The target is a globin domain-containing protein from Alphaproteobacteria.

Target sequence: MSAAIEARVAKSSNRLALARAGSAEISLTPGQKRLIRESFRKLEPALDLVGLLFYLKLFRLDPSFRDRFGSDPKTQGRKFMAAVKLTIISLNHEDGLAPTLKLLGVRHRQLGIKVRDYRTMAKAWMWTLERSLEKSFTRETKDVWTKFLAQVSYILSGSEAALLRSVGGSARV

Starting binder sequence: MSKEEKEKELARKAFKAIAKSFRTGDDEALKELREEVKKDPDVPESLKEAIEFLLAWVDFLKGFKPR

Every structure described here is computed, and every change in binding is a model's prediction rather than a measurement.

The first candidate carries F53V, in the binder's third helix, and is predicted to leave binding about the same. Valine keeps the position hydrophobic but gives up the aromatic ring. The starting design has no reliable placement on the target, and neither does this variant, so there are no contacts to compare.

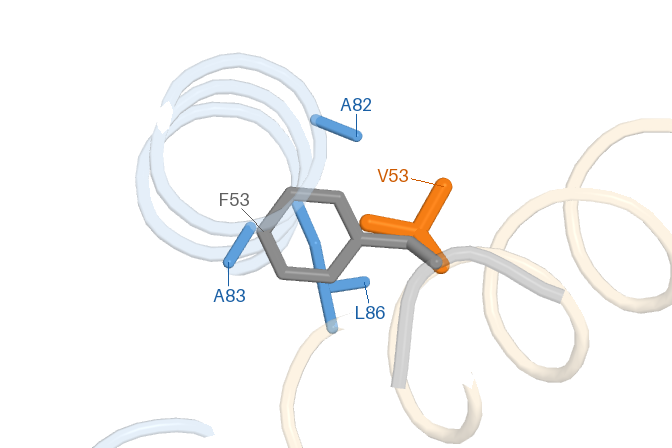
F53V near target Ala82, Ala83 and Leu86, with the old binder overlaid on the new pose, the old side chain gray, the new one orange and target residues blue. These views use one predicted model apiece and draw its polar contacts as dashes; only those that persist from model to model count as bonds in the text.

R67K, at the binder's C-terminus, is computed to be roughly neutral. Lysine preserves the positive charge of arginine with fewer hydrogen-bond donors. The binding mode stays uncertain, and the start remains the parent sequence.

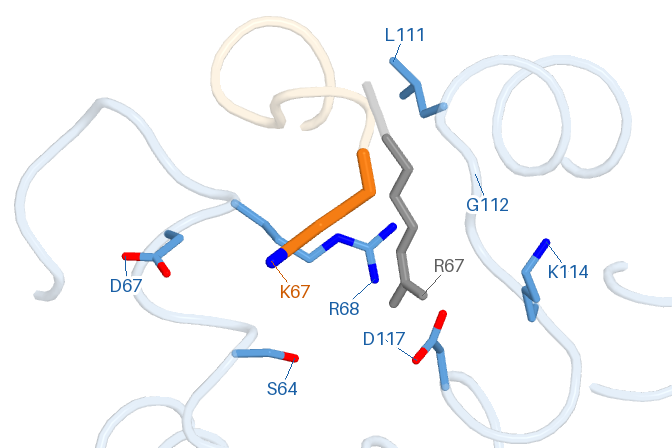
R67K with target residues including Asp67, Arg68, Leu111 and Asp117.

With L47Q, early in the third helix, predicted binding hardly moves. A hydrophobic side chain becomes a polar amide of similar size, but the model still cannot settle on a complex, and the substitution is set aside.

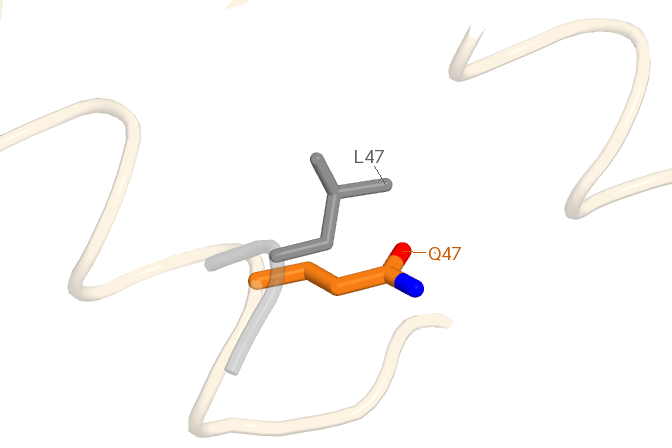
L47Q, with no target residue close enough to be drawn.

F53L is predicted to impair binding. Leucine is closer in size to phenylalanine than valine is, yet it fares worse, so lost bulk alone is an unlikely explanation. Without a dependable pose, the difference remains unexplained.

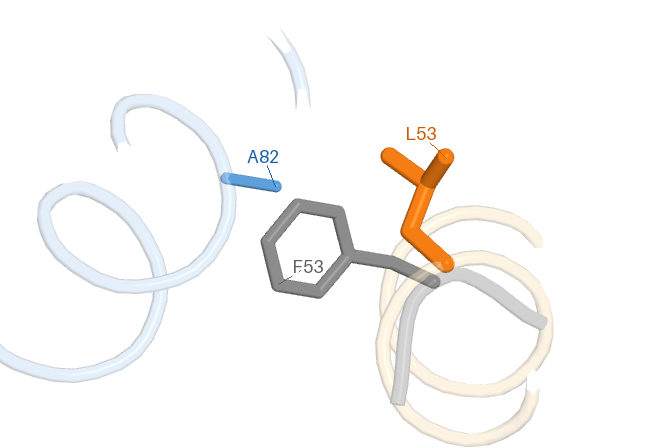
F53L near target Ala82, with the old binder overlaid on the new pose.

F60E, toward the end of the third helix, is computed to be unfavorable. It exchanges a large nonpolar ring for a carboxylate, which would be costly to bury without a partner. That is only a chemical possibility, since neither version docks convincingly.

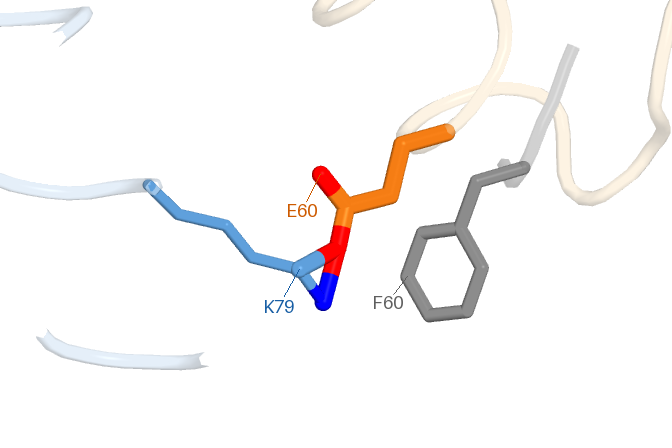
F60E near target Lys79, with the old binder overlaid on the new pose.

The next candidate, L54M, makes little difference to predicted binding. Methionine offers a more flexible hydrophobic side chain of about the same volume in the middle of the third helix. The complex is still poorly defined, and Leu54 stays.

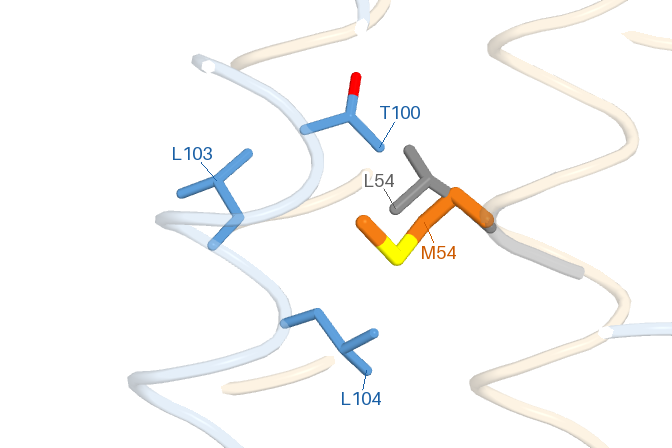
L54M with target Thr100, Leu103 and Leu104.

W57V is predicted to diminish binding. One turn further along the same helix, it removes both the broad surface of the indole and its hydrogen-bond donor, leaving a short branched side chain. Either loss could matter, but no trustworthy contacts are available to distinguish them.

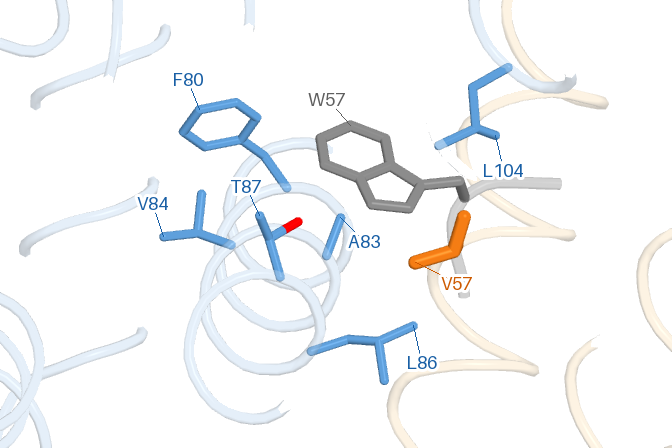
W57V with target residues including Phe80, Ala83, Val84, Thr87 and Leu104.

F60K is also computed to be unfavorable, and the pose remains unresolved. Both a negative and a positive side chain have now done worse than the binder's Phe60. This suggests that the difficulty lies in adding charge or losing nonpolar character, whatever the sign of the charge.

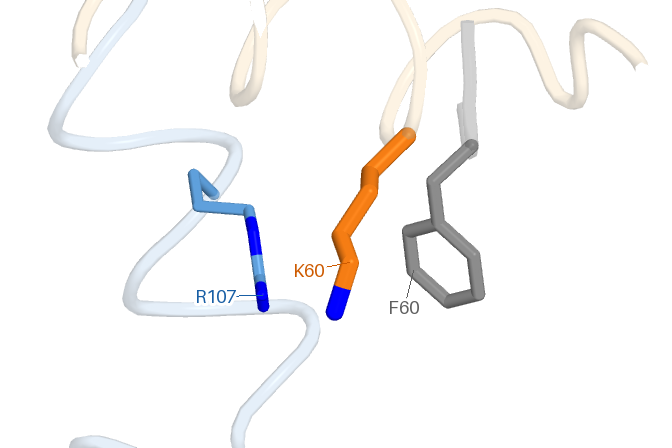
F60K near target Arg107, with the old binder overlaid on the new pose.

Shortening the neighboring binder residue with L61V is predicted to impair binding. Valine has less reach than leucine and is less comfortable in a helix, either of which might count at the end of the third helix. The placement is too uncertain to tie the result to a contact.

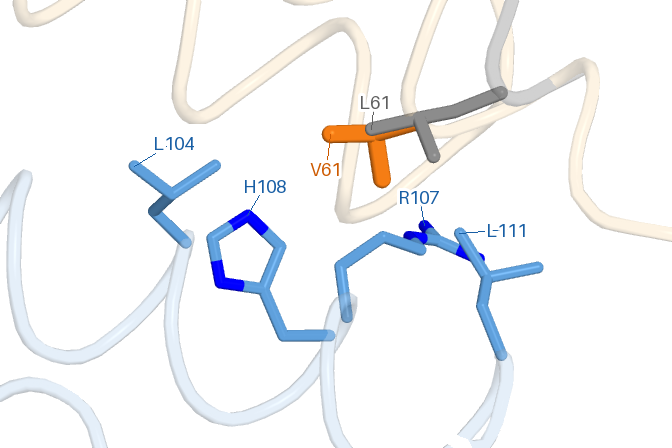
L61V near target Leu104, Arg107, His108 and Leu111, with the old binder overlaid on the new pose.

F64Q, in the loop that follows the third helix, is predicted to diminish binding. Glutamine brings hydrogen-bonding groups at the expense of the aromatic ring, and no clear binding mode emerges. The ring may be worth having here, though this candidate cannot show what it would touch.

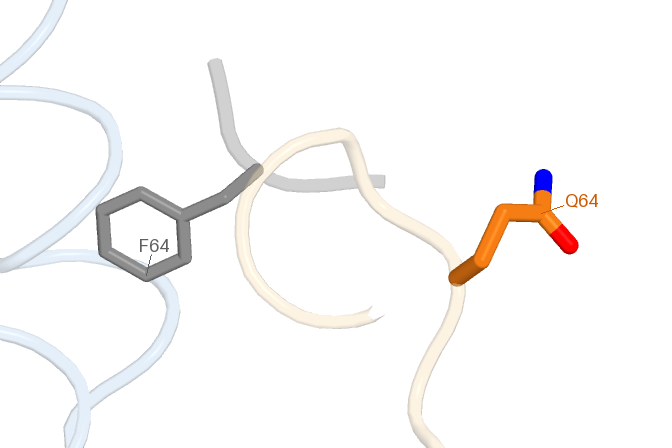
F64Q, with the old binder overlaid on the new pose and no target residue close enough to be drawn.

L54E is computed to be unfavorable, again without a credible docking arrangement. Since methionine is tolerated here and glutamate is not, a reasonable inference is that binder position 54 needs to stay hydrophobic. The parent sequence is still the starting design.

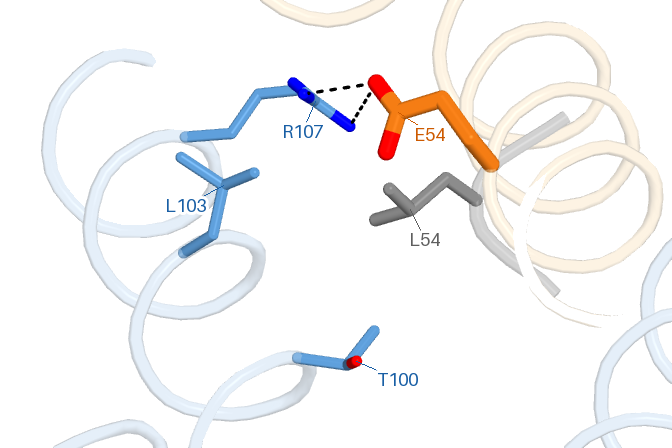
L54E with target Thr100, Leu103 and Arg107.

F64Y is predicted to improve binding. Where the design with Phe64 has no dependable pose, this one settles onto the target. The binder's Tyr64 lies against target Arg68, Phe69, Leu111 and Ile113, and it forms a hydrogen bond with Arg68.

Tyrosine suits a patch of this kind, with a ring to cover the hydrophobic side chains and a hydroxyl for the polar edge. Glutamine offers polarity without the ring and phenylalanine the ring without polarity, so it is probably the combination that helps. This candidate becomes the parent sequence.

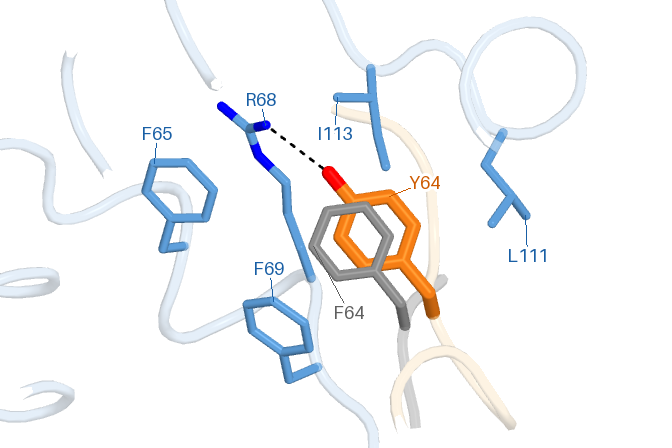
F64Y with target Phe65, Arg68, Phe69, Leu111 and Ile113.

E52R, a charge reversal in the third helix, is predicted to impair binding. In the parent sequence, the binder's Glu52 rests against target Leu86, and with arginine the complex loses its well-defined pose. One nonpolar contact does not readily account for that. Glu52 may instead help the overall electrostatics, as this face of the target carries several basic residues, and it is retained.

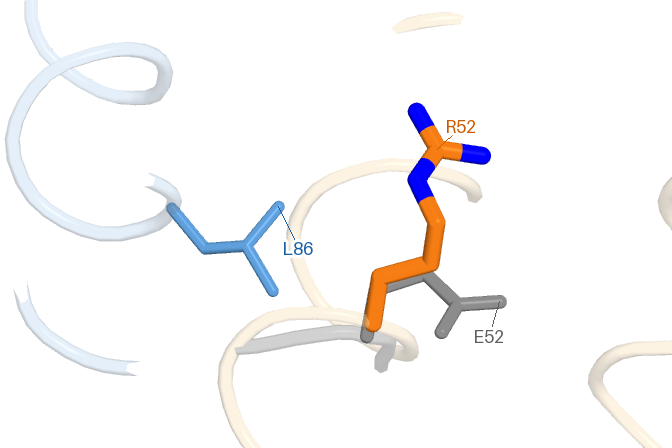
E52R with target Leu86.

F22M, in the binder's first helix, is predicted to boost binding substantially. Phe22 contacts target Leu103, Val106 and Arg107, and its backbone makes a hydrogen bond with Arg107. Met22 keeps Leu103 and Val106 but gives up both interactions with the arginine.

The large gain therefore comes with fewer contacts at this position, and the contacts alone do not explain it. A slender, flexible methionine may fit against the target helix more easily than a rigid ring, allowing the rest of the binder to seat better. The parent sequence now carries F22M and F64Y.

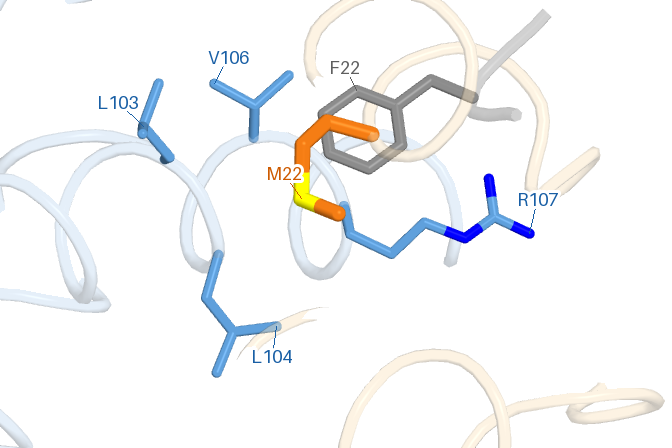
F22M with target Leu103, Leu104, Val106 and Arg107, with the old binder overlaid on the new pose.

The reversion Y64F, made in this new background, is computed to be unfavorable. The ring still meets target Arg68, Phe69, Leu111 and Ile113, and now reaches Phe65 too, but the hydrogen bond to Arg68 is gone. Elsewhere, binder Met22 picks up target Leu104, binder Lys65 leans on target Arg68, and binder Gly63 forms a backbone hydrogen bond with target Gly70. The backbone of binder Asp59 loses its hydrogen bond to target Lys79.

The added contacts evidently do not make up for the losses. Because the two sequences differ only by a hydroxyl, the comparison supports a real role for that group in the model, and Tyr64 stays.

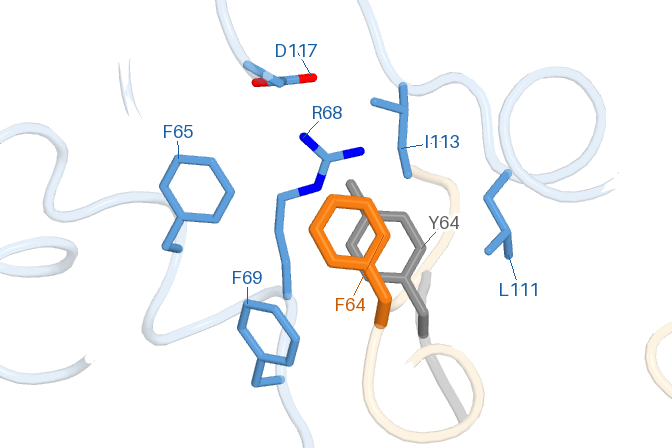
Y64F with target Phe65, Arg68, Phe69, Leu111, Ile113 and Asp117.

M22V is predicted to diminish binding sharply. Valine touches the same target residues as methionine, Leu103 and Val106, while binder Glu49 gains a contact with target Ile89 and binder Leu61 gains one with target Ile113. None of this accounts for so large a drop. Both valine and phenylalanine fall well short of methionine, so the site may want a long, unbranched side chain that can adapt to the surface. Met22 is kept.

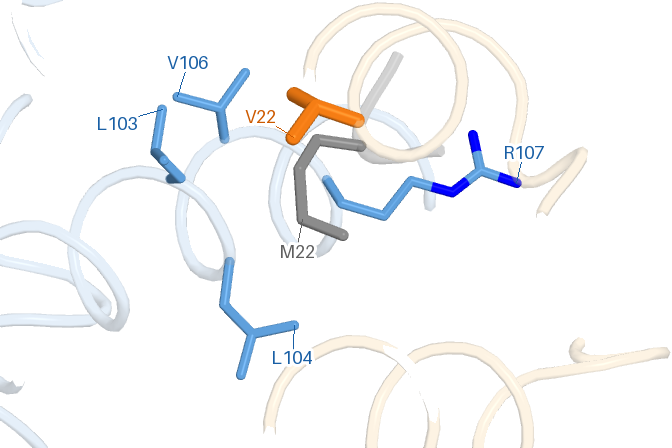
M22V with target Leu103, Leu104, Val106 and Arg107.

F60V is predicted to improve binding. The binder's Phe60 reaches target Phe69, Lys79, Phe80 and Met121, whereas Val60 touches only Lys79 among these. The backbone hydrogen bond to target Gln76 survives, and binder Trp57 loses its hydrogen bond to the backbone of target Ala83.

Here too the preferred residue makes fewer contacts, so any reason is an inference. The ring may crowd this part of the target, and valine may relieve that while staying nonpolar. This would also fit the poor showing of the longer, charged glutamate and lysine, although they were tried before the binder had a defined pose. F60V joins the parent sequence.

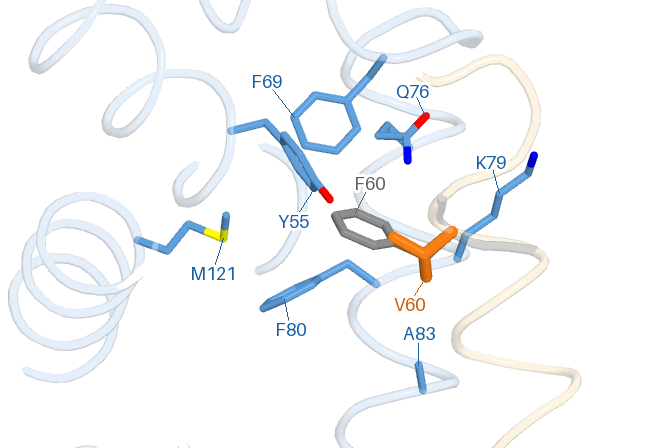
F60V with target residues including Phe69, Gln76, Lys79, Phe80 and Met121.

P44K, in the loop leading into the third helix, is computed to be about neutral. Neither proline nor lysine makes a lasting contact with the target from this position. At the binder's C-terminus, Arg67 gains a salt bridge with target Asp62 and a contact with target Arg68, but these bring no clear predicted benefit, perhaps because the tail is exposed and mobile. The substitution is not carried forward.

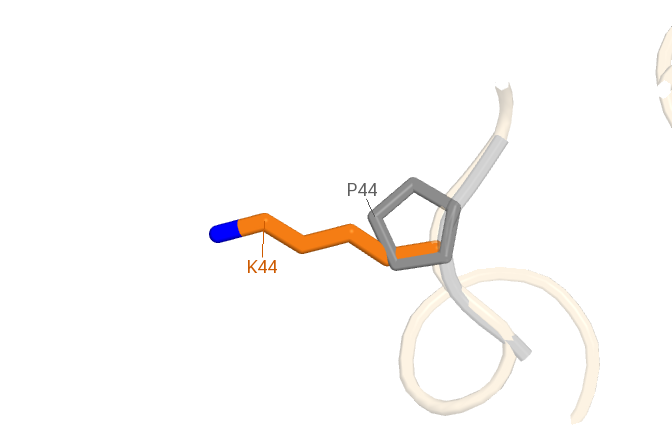
P44K, with no target residue close enough to be drawn.

L47M is predicted to impair binding severely. Neither side chain has a persistent contact with the target, and the only interface change is that binder Met22 now touches target Arg107, so the contacts leave the size of the loss unexplained. An indirect effect on how the binder's helices pack is possible. Glutamine was neutral here, but in a design with no settled interface to disturb. Leu47 is retained.

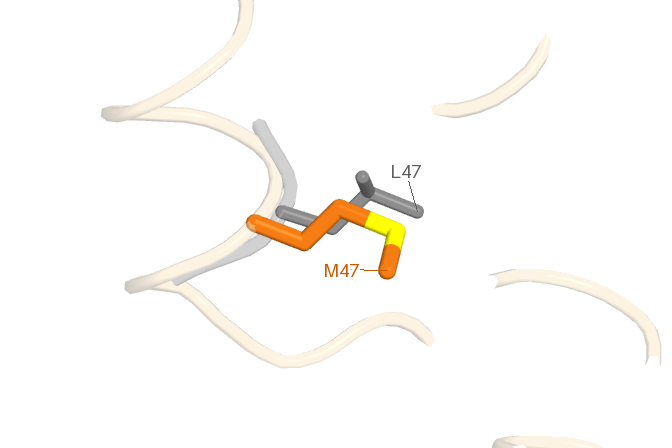
L47M, with no target residue close enough to be drawn.

The best design overall combines F22M, F60V and F64Y. It is predicted to bind far better than the start, and its modelled interface is well defined.

Final binder sequence: MSKEEKEKELARKAFKAIAKSMRTGDDEALKELREEVKKDPDVPESLKEAIEFLLAWVDVLKGYKPR

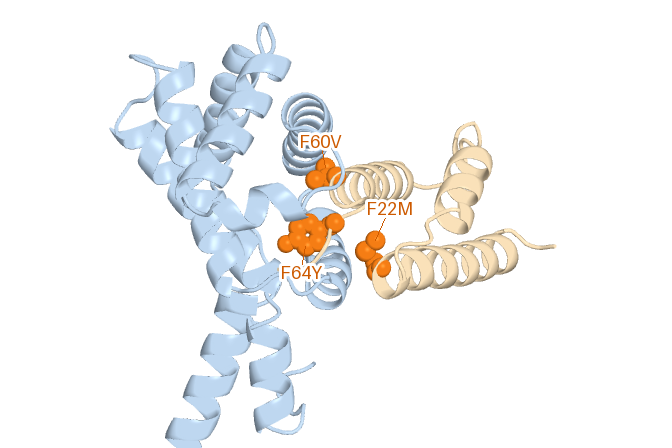
The whole final complex, with the target pale blue, the binder pale orange and the side chains that differ from the start as orange spheres.

Against this target, the predictions favor a largely hydrophobic helical face with polar contacts around its rim. The binder's third helix supplies the center. Phe53 sits among target Thr87, Leu97, Thr100, Leu101 and Leu104, and Leu54 lies against Thr100, Leu103 and Leu104. Trp57 covers target Phe80, Ala83, Val84 and Leu104 and hydrogen bonds to Thr87, while binder Ala56 and Leu61 meet target Ala83 and Leu111, respectively. The early candidates, though they lack reliable poses, support keeping Phe53, Trp57 and Leu61, along with leucine or methionine at position 54.

Three binder positions have the clearest preferences. Position 64 favors tyrosine, whose ring covers target Phe69, Leu111 and Ile113 and whose hydroxyl appears to supply the hydrogen bond to Arg68. Position 22 favors flexible methionine against target Leu103 and Val106, with binder Ile18 also touching Leu103. Position 60 favors a compact nonpolar side chain, valine, beside target Lys79. Around the rim, binder Asp59 forms a salt bridge with target Lys79, Glu49 hydrogen bonds to target His93, and the backbones of Val60 and Lys65 bond to target Gln76 and Arg68, respectively. These contacts belong to the final model, but their individual worth is untested.

The predictions argue against charge at binder positions 54 and 60, arginine at 52, valine at 22, 57 or 61, and losing either the ring or the hydroxyl at 64. They also favor leaving Leu47 alone, even though it has no steady contact with the target. At positions 22 and 60, where phenylalanine touches more of the target, they prefer the smaller methionine and valine, which suggests that fit matters more on this surface than the number of contacts.